Tuning an antibody against a bacterial putative gamma-glutamylcyclotransferase

Target sequence: MELLFVYGTLREPAIQKKIFGRIIPGSPGVLHGYKISSKEFTDGIYPVIFPQEMDIVKGMVLEVTSSELSNCDEYEGDGYTRFKVTLESGKTAWVYTDVAFG

Starting antibody Fv, numbered sequentially along each chain: VH: QVQLVQSGAELKKPGASVKLSCKASGYTLRRNGFSWVKQATGQGLEWIGEIIPFAGRIYYNEKFKGRATLTADKSTSTAYMELRSLRSEDSAVYFCARLGYYLALAIWGTGTTVTVSS VL: DIQMTQSPSSLSASVGDRVTITCKASDHIYKFLAWYQQKPGQAPRLLISGASILHTGVPSRFSGSGTGKDYTLTISSLQPEDFATYYCQQGYSDTSTFGGGTKVEIK

In silico complex, binder last:
Amino acid sequence: MELLFVYGTLREPAIQKKIFGRIIPGSPGVLHGYKISSKEFTDGIYPVIFPQEMDIVKGMVLEVTSSELSNCDEYEGDGYTRFKVTLESGKTAWVYTDVAFG
Amino acid sequence: QVQLVQSGAELKKPGASVKLSCKASGYTLRRNGFSWVKQATGQGLEWIGEIIPFAGRIYYNEKFKGRATLTADKSTSTAYMELRSLRSEDSAVYFCARLGYYLALAIWGTGTTVTVSS
Amino acid sequence: DIQMTQSPSSLSASVGDRVTITCKASDHIYKFLAWYQQKPGQAPRLLISGASILHTGVPSRFSGSGTGKDYTLTISSLQPEDFATYYCQQGYSDTSTFGGGTKVEIK
Repeated sequence: MELLFVYGTLREPAIQKKIFGRIIPGSPGVLHGYKISSKEFTDGIYPVIFPQEMDIVKGMVLEVTSSELSNCDEYEGDGYTRFKVTLESGKTAWVYTDVAFG
Repeated sequence: QVQLVQSGAELKKPGASVKLSCKASGYTLRRNGFSWVKQATGQGLEWIGEIIPFAGRIYYNEKFKGRATLTADKSTSTAYMELRSLRSEDSAVYFCARLGYYLALAIWGTGTTVTVSS
Repeated sequence: DIQMTQSPSSLSASVGDRVTITCKASDHIYKFLAWYQQKPGQAPRLLISGASILHTGVPSRFSGSGTGKDYTLTISSLQPEDFATYYCQQGYSDTSTFGGGTKVEIK
């Protein structure tokens, strides 16, 4: 099982059901040193995070399988990349952001 | 820009089948799903179904279940809709559209006209 | 299925008018509501996603609002190019549904 920190539409049950085939109960999470913003993509405006020393991002921590994480890679597309971060709780999780900031 | 290129107009007899194609130019089907929408002349929009290829999920409007089949070919970025046992009320324009933010239909094809006549 | 009741079915308005179109869902759709514009002979064009999020390239005179079951599209100052048919769509449930449409005609 992998930990995934989400701050956008992957928090929504309707999205989770389409991407994972199940609704995943999450727990609150906080990521320091990043700021949430918006970016235009060809199919919409999506949230992104970028490094910002004094800021935080509030989100949700999901416990996902490796297969479910692979589906997230497809859902996020080639405009996003993922990397490991340490959350305020001390837990290590994956997070997605704009490839320009990864 | 990104566009959805749909196959050409079809003239069919009742009882035949038709298979429509929708090719995504500028990105792959792996990134999100596709929906199919019917519009008969002078009528509203009617959702037929959607396919999310990378998740292996397909959803159908009950009205079309059993007659419509949605498929996709990831290698060619092409989605397909087959409609069997055609009837005169199947005469319509059929759109494909790409799912986007909040599952809205962000990018639309120009549509394929299907005419069913004896 | 979640039914979408769109009203009015048609309206007449003048350039410069404020136009309001409503959609009521038969069940909660949690802001998974989109608005589309369609002109004769054309494919629909996405205006609003997520109930209130303006799609890229859509003029700011278009706005959306709503929660739960009740959603509204507003055109703050109608322009000549806005005479079209408008549709709402819920994308919350496994089976998506459109509203019946609202034809906006010149008075």

Every structure and binding outcome here is a computed prediction, not a measurement.

1. Should VH G33L with VL H55F be considered a gain-of-binding variant? Result: Yes, it is predicted to gain binding, and becomes the incumbent, the design to beat. VL H55 rests against target D43, and phenylalanine extends that contact to G44. VH position 33 makes no lasting target contact either way. Meanwhile VH R31 trades its salt bridge with target D78 for packing and a hydrogen bond with Y46. The swaps arrive together, so neither can claim the gain.

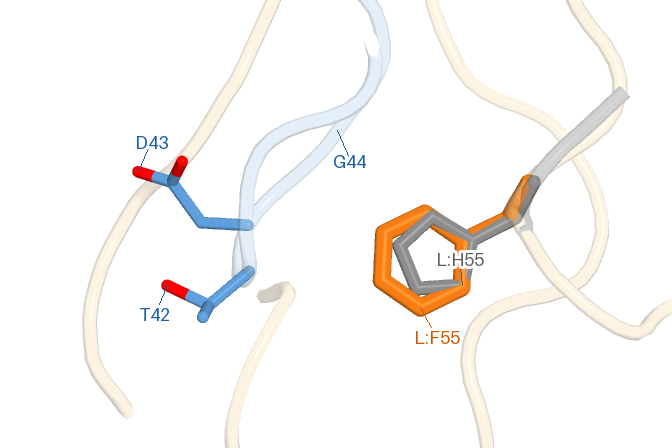
VL H55F beside target T42, D43 and G44, with the old side chain gray, the new one orange and target residues blue. Each close-up shows one of several predicted models, with close polar atoms joined by dashes; some don't hold up in repeat predictions, and the text doesn't count them.

2. Is the effect of VH G100R with VL T56F on affinity positive, negative, or null? Result: Strongly negative in the prediction. VH G100 only grazes target D43 and Y46, whereas arginine presses against both and forms a salt bridge with D43. But VH R31 loses its hold on target Y46, and VL F56 lacks the hydroxyl that let threonine hydrogen-bond to target E40. The new charge pair apparently cannot pay for these losses.

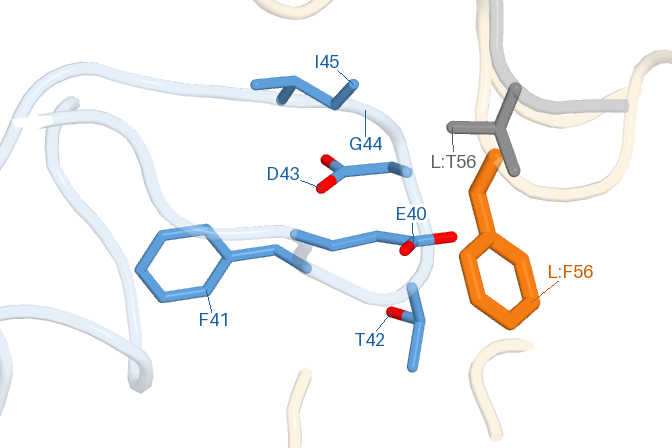
VL T56F alongside the target stretch from E40 to I45.

3. Would VH F54A with VL F32L bind the target better or worse than the incumbent? Result: Far worse, by prediction. In the incumbent, VH F54 nestles against target I19, N71, E74 and Y75, while VL F32 covers E12, A14 and I15. With both rings gone, the candidate has no reliable modelled placement. Losing broad nonpolar surface at two sites is a plausible cause.

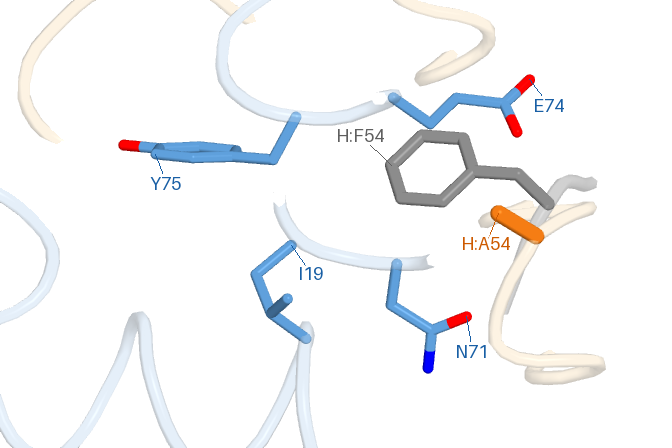
VH F54A near target I19, N71, E74 and Y75.

4. Does combining VH R57K, VH Y101R and VL T56D make a gain-of-binding variant? Result: No, it is predicted to lose binding. VH R101 keeps tyrosine's contacts with target T9 and Y46 and adds salt bridges to D43 and E76. However, VH K57 drops arginine's hydrogen bond to the target F20 backbone, and VL D56 replaces a hydrogen bond to target E40 with a close like charge. Those costs may outweigh whatever the new bridges offer.

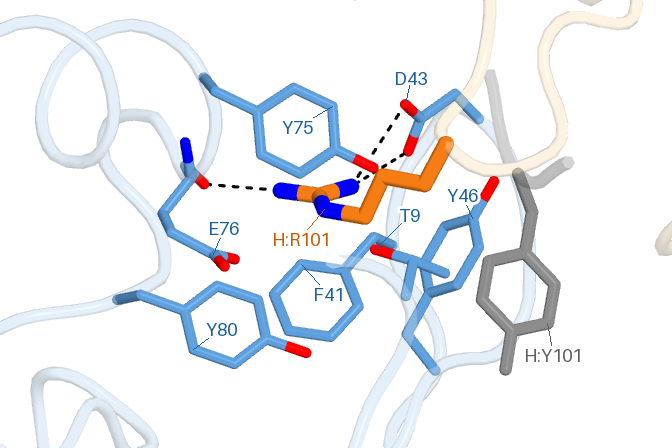
VH Y101R among target T9, D43, Y46, Y75, E76 and Y80.

5. Is the effect of VH R31Y with VL F55M positive, negative, or null? Result: Negative for predicted affinity. VH R31, in CDR-H1, pairs with target D43 and hydrogen-bonds to Y46 and the backbone of Y75 and E76. Tyrosine still lies against target Y46 and Y75, hydrogen-bonding to the latter, but cannot supply the charge. VL M55 also retreats from target D43 and merely brushes G44. This acidic patch seems to suit arginine better than a ring.

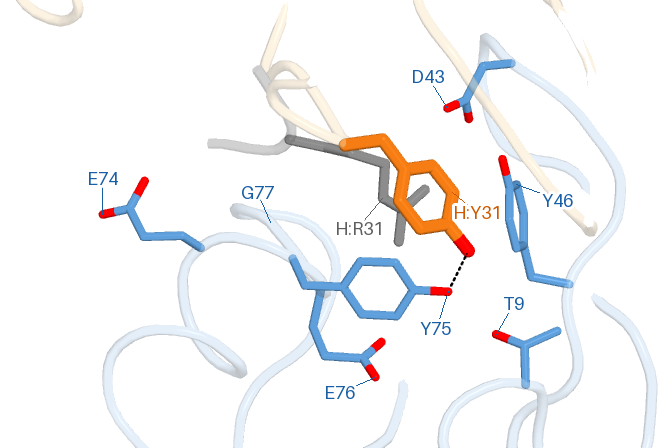
VH R31Y near target D43, Y46, Y75 and E76.

6. Would a candidate carrying VH R57Q, VH L103A and VL Y92A bind better or worse? Result: Much worse than the incumbent, as computed. All three original residues touch one target helix: VH R57 at K18 and the F20 backbone, VH L103 at I15 and K18, and VL Y92 at A14. The candidate yields no trustworthy pose, perhaps because shortening all three leaves too little to grip that helix.

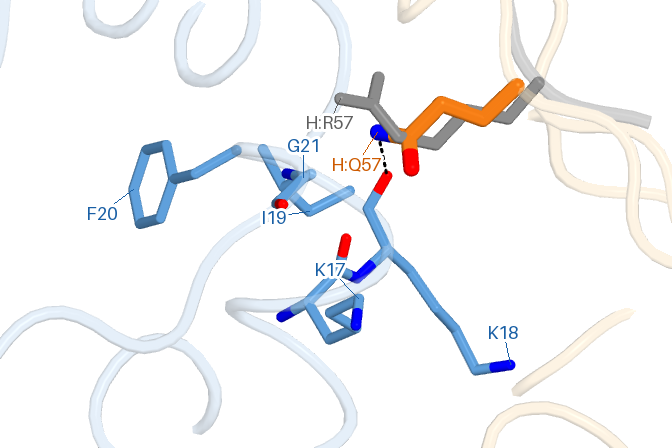
VH R57Q beside target residues K17 to G21.

7. Should VH G100Y with VL F55K and VL Y92W count as a gain-of-binding variant? Result: No, a large loss of binding is predicted. VH Y100 leans on target D43 and Y46, VL K55 keeps D43 but lets go of G44, and VL W92 adds P13 to its A14 contact. As in candidate 2, filling VH position 100 coincides with VH R31 losing its hydrogen bond to target Y46. Glycine may be leaving room that its neighbors need.

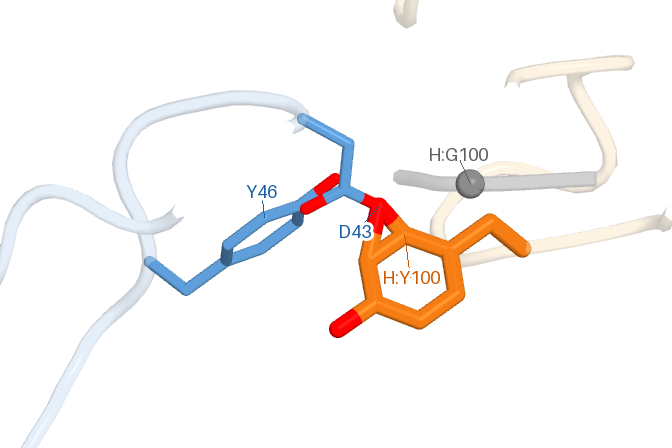
VH G100Y next to target D43 and Y46.

8. What is the effect of VH L29Y, R30L and F54Y on affinity: positive, negative, or null? Result: Negative, according to the model. VH Y29 reaches target F41, D78 and G79, where leucine made only glancing contact. VH L30 shifts to target D43, giving up arginine's salt bridge with D78. VH Y54 touches the same residues as phenylalanine. The lost bridge is the most visible cost, though the added hydroxyl at VH position 54 could also be unwelcome.

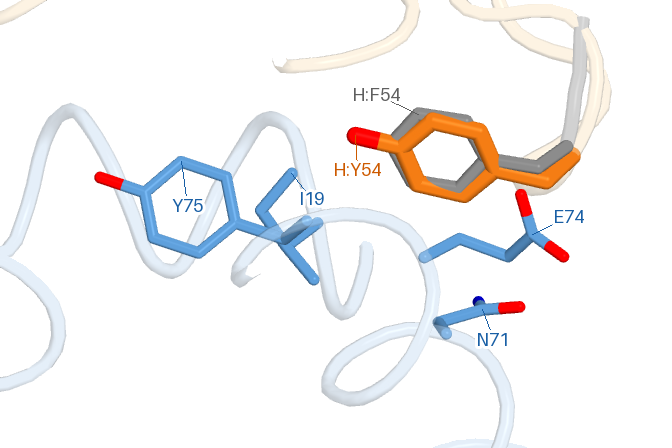
VH F54Y against target I19, N71, E74 and Y75.

9. Would VH Y101N, VH L103F and VL F55W together bind better or worse than the incumbent? Result: Far worse, the prediction says. VH Y101, in CDR-H3, spans target T9, Y46 and P47. Asparagine keeps Y46 and hydrogen-bonds to the target I45 backbone, but no longer reaches T9 or P47. VH F103 and VL W55 retain their predecessors' partners. The missing tyrosine ring is a likely contributor, though crowding from the larger replacements remains possible.

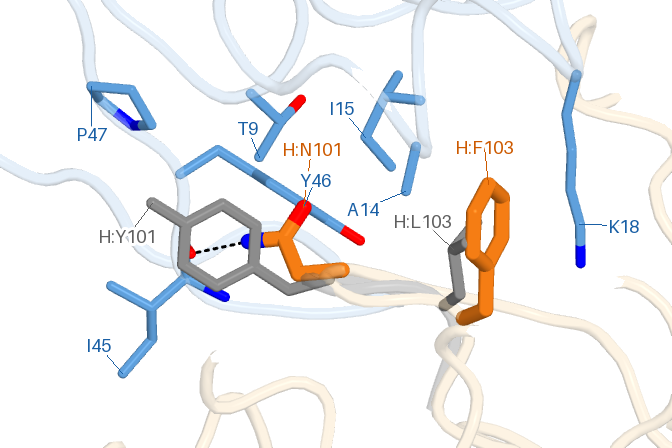
VH Y101N and L103F with target T9, I15, K18, I45, Y46 and P47.

10. Is VH I107R with VL L54M and VL D94W a gain-of-binding variant? Result: No, modelled binding falls. VL D94 forms a salt bridge with target K17, while tryptophan can only lie against that lysine. VH R107 exchanges isoleucine's packing on target D43 for a hydrogen bond to the T42 backbone. VL position 54 stays at the fringe of target I45. Leaving K17 without its acidic partner probably contributes.

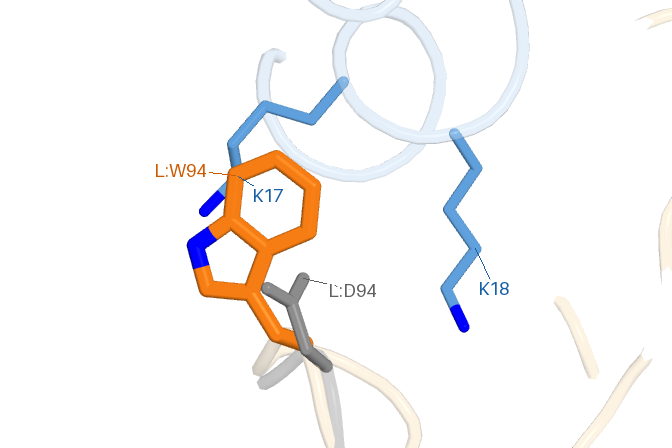
VL D94W beside target K17 and K18.

11. Do VH I52K and F54H have a positive, negative, or null effect on affinity? Result: A strongly negative one is predicted. VH I52 sits against target K18, so lysine there would bring two positive charges together. Histidine at VH position 54 offers a smaller, more polar ring to target I19 and Y75. No dependable pose emerges, so both explanations are inferences from the incumbent's structure.

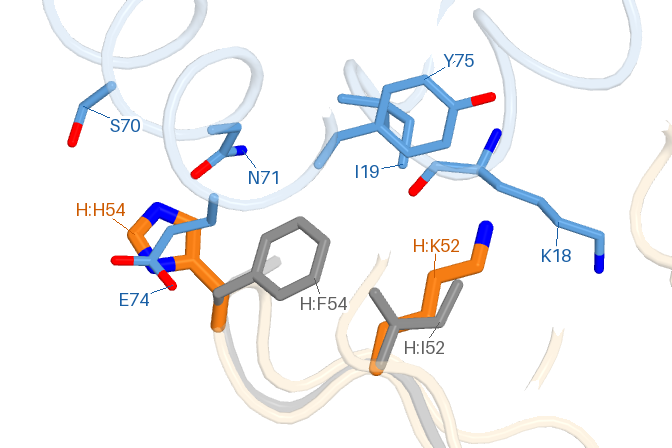
VH F54H and I52K laid onto the earlier design's pose, near target K18, I19, N71, E74 and Y75.

12. Would VH R30H with VH Y59K bind better or worse? Result: Worse than the incumbent in the prediction. VH H30 finds target D43, Y80 and the E76 backbone, but abandons arginine's salt bridge to D78, echoing candidate 8. VH Y59 skims target K17 and K18, whereas lysine makes no sustained contact. A positive side chain may be poorly placed beside those two lysines.

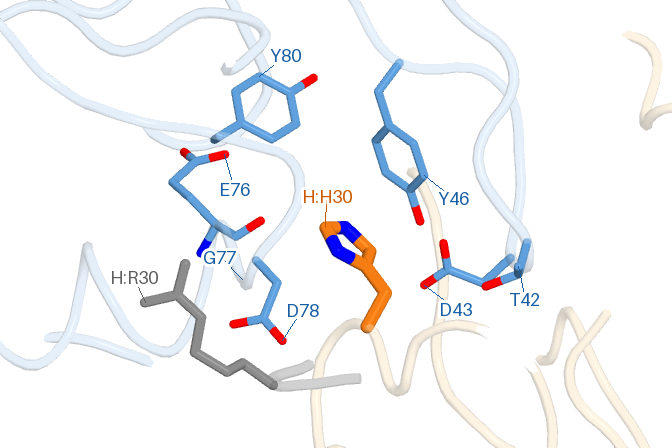
VH R30H near target D43, E76, D78 and Y80, with the old binder laid onto the new pose.

13. Should VL Y30D, F55H and G91P together be considered a gain-of-binding variant? Result: Yes, binding is predicted to improve, and this becomes the incumbent. VL position 55 returns to histidine, keeping target D43 and releasing G44. VL position 30 has no stable target contact before or after, and VL P91 grazes target K18 just as glycine did. The contacts do not explain the gain. Proline might stiffen CDR-L3, but that is conjecture.

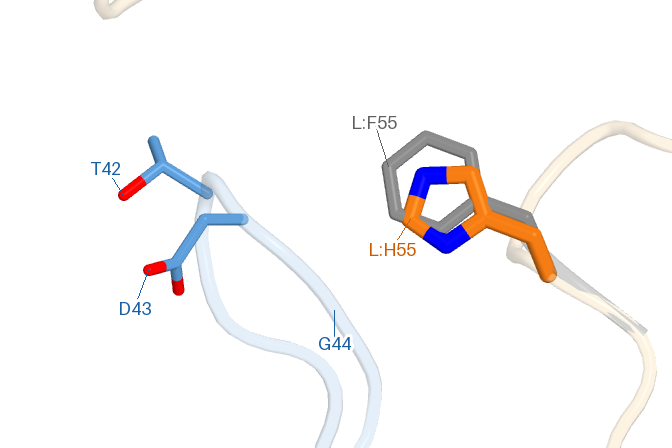
VL F55H beside target T42, D43 and G44.

14. Is the effect of VH F54M with VH Y102R positive, negative, or null? Result: Negative for computed affinity. VH M54 holds target E74 and Y75 but loses I19 and N71, suggesting that a flexible chain fills this site less well than phenylalanine's flat ring. VH R102 trades tyrosine's packing on target T9 and E12 for a salt bridge with E12, which does not rescue the pair.

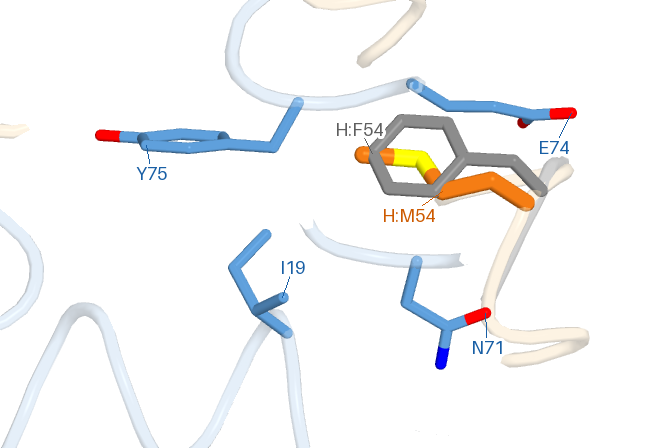
VH F54M near target I19, N71, E74 and Y75.

15. Would VH E50D with VH Y102M bind the target better or worse than the incumbent? Result: Better, by prediction, and both swaps carry forward. The shorter VH D50 keeps the salt bridge to target K18 and now also packs against it. VH Y59 gains hydrogen bonds to the backbone of target K17 and K18. VH M102 only skims target T9 and E12, where tyrosine sat firmly. A closer fit around K18 may explain the gain, though neither swap is tested alone.

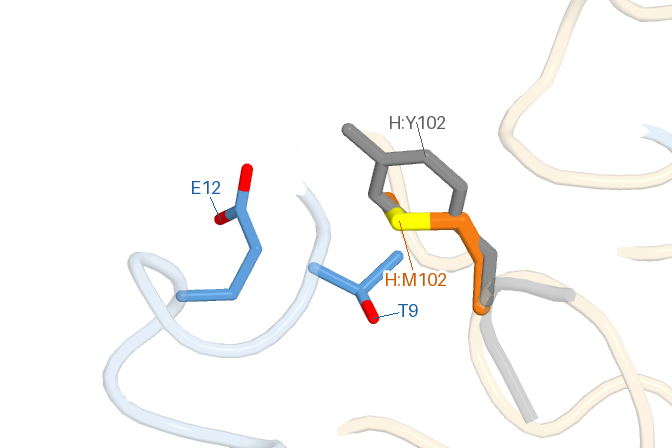
VH Y102M near target T9 and E12.

16. Do VH R31F, F54W and G100Y make a gain-of-binding variant? Result: No, predicted binding drops sharply. VH F31 forfeits arginine's salt bridge to target D43 and its hydrogen bonds to Y46 and Y75, leaving a faint touch on E74. VH W54 keeps phenylalanine's partners, while VH Y100 moves against target D43, G44 and Y46. VH R57 and Y59 each lose a hydrogen bond to the target backbone. The added bulk may be unseating the antibody.

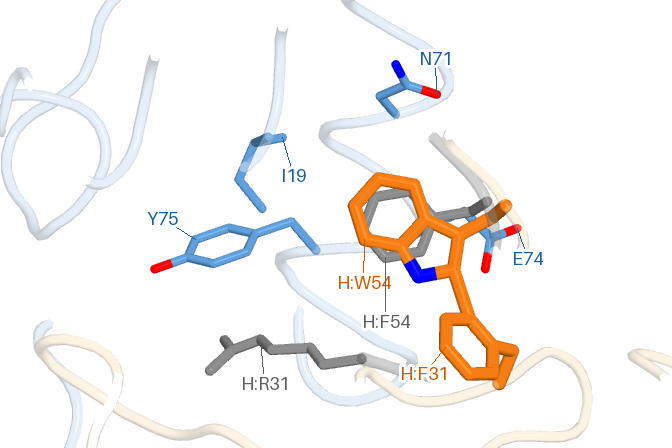
VH R31F and F54W with target I19, N71, E74 and Y75, the old binder laid onto the new pose.

The best design overall is candidate 15, predicted to bind far better than the start, with a confidently modelled interface. It carries VH G33L, E50D and Y102M plus VL Y30D and G91P, with VL position 55 back at histidine.

Final sequence: VH: QVQLVQSGAELKKPGASVKLSCKASGYTLRRNLFSWVKQATGQGLEWIGDIIPFAGRIYYNEKFKGRATLTADKSTSTAYMELRSLRSEDSAVYFCARLGYMLALAIWGTGTTVTVSS VL: DIQMTQSPSSLSASVGDRVTITCKASDHIDKFLAWYQQKPGQAPRLLISGASILHTGVPSRFSGSGTGKDYTLTISSLQPEDFATYYCQQPYSDTSTFGGGTKVEIK

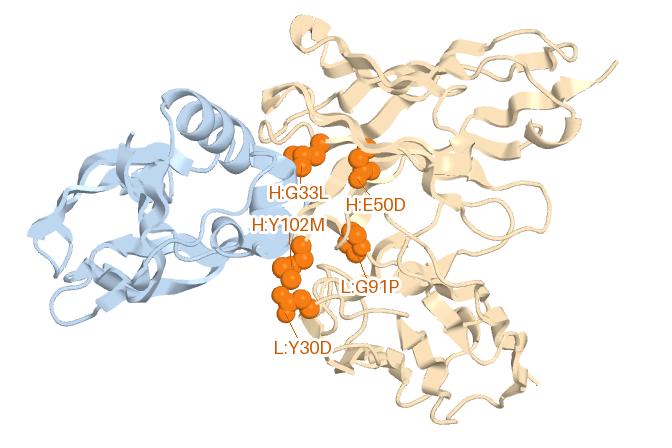
The final complex, with the target pale blue, the binder pale orange and side chains that differ from the start as orange spheres.

So what does this target want? Every candidate combines swaps, so these are patterns rather than isolated effects. The predictions favor matching its charges: arginines at VH 30 and 31 for target D78 and D43, and aspartates at VH 50 and VL 94 for target K18 and K17. They favor nonpolar cover on the target helix around A14 to I19, from VH I52, VH L103, VL F32 and VL Y92, with VH R57 and Y59 hydrogen-bonding to the backbone at its end. Phenylalanine is preferred at VH 54, between target I19 and Y75, as are tyrosine at VH 101 against target T9 and Y46, and threonine's hydroxyl at VL 56 for target E40.

The predictions argue against bulk at VH 100, lysines facing target K17 and K18, an acid at VL 56, and trading established salt bridges for rings. Like charges are not always prohibitive, since VL D30 ends up near target E12 in the best design. Nor are extra salt bridges enough, as several candidates gain them and still fall behind in predicted binding.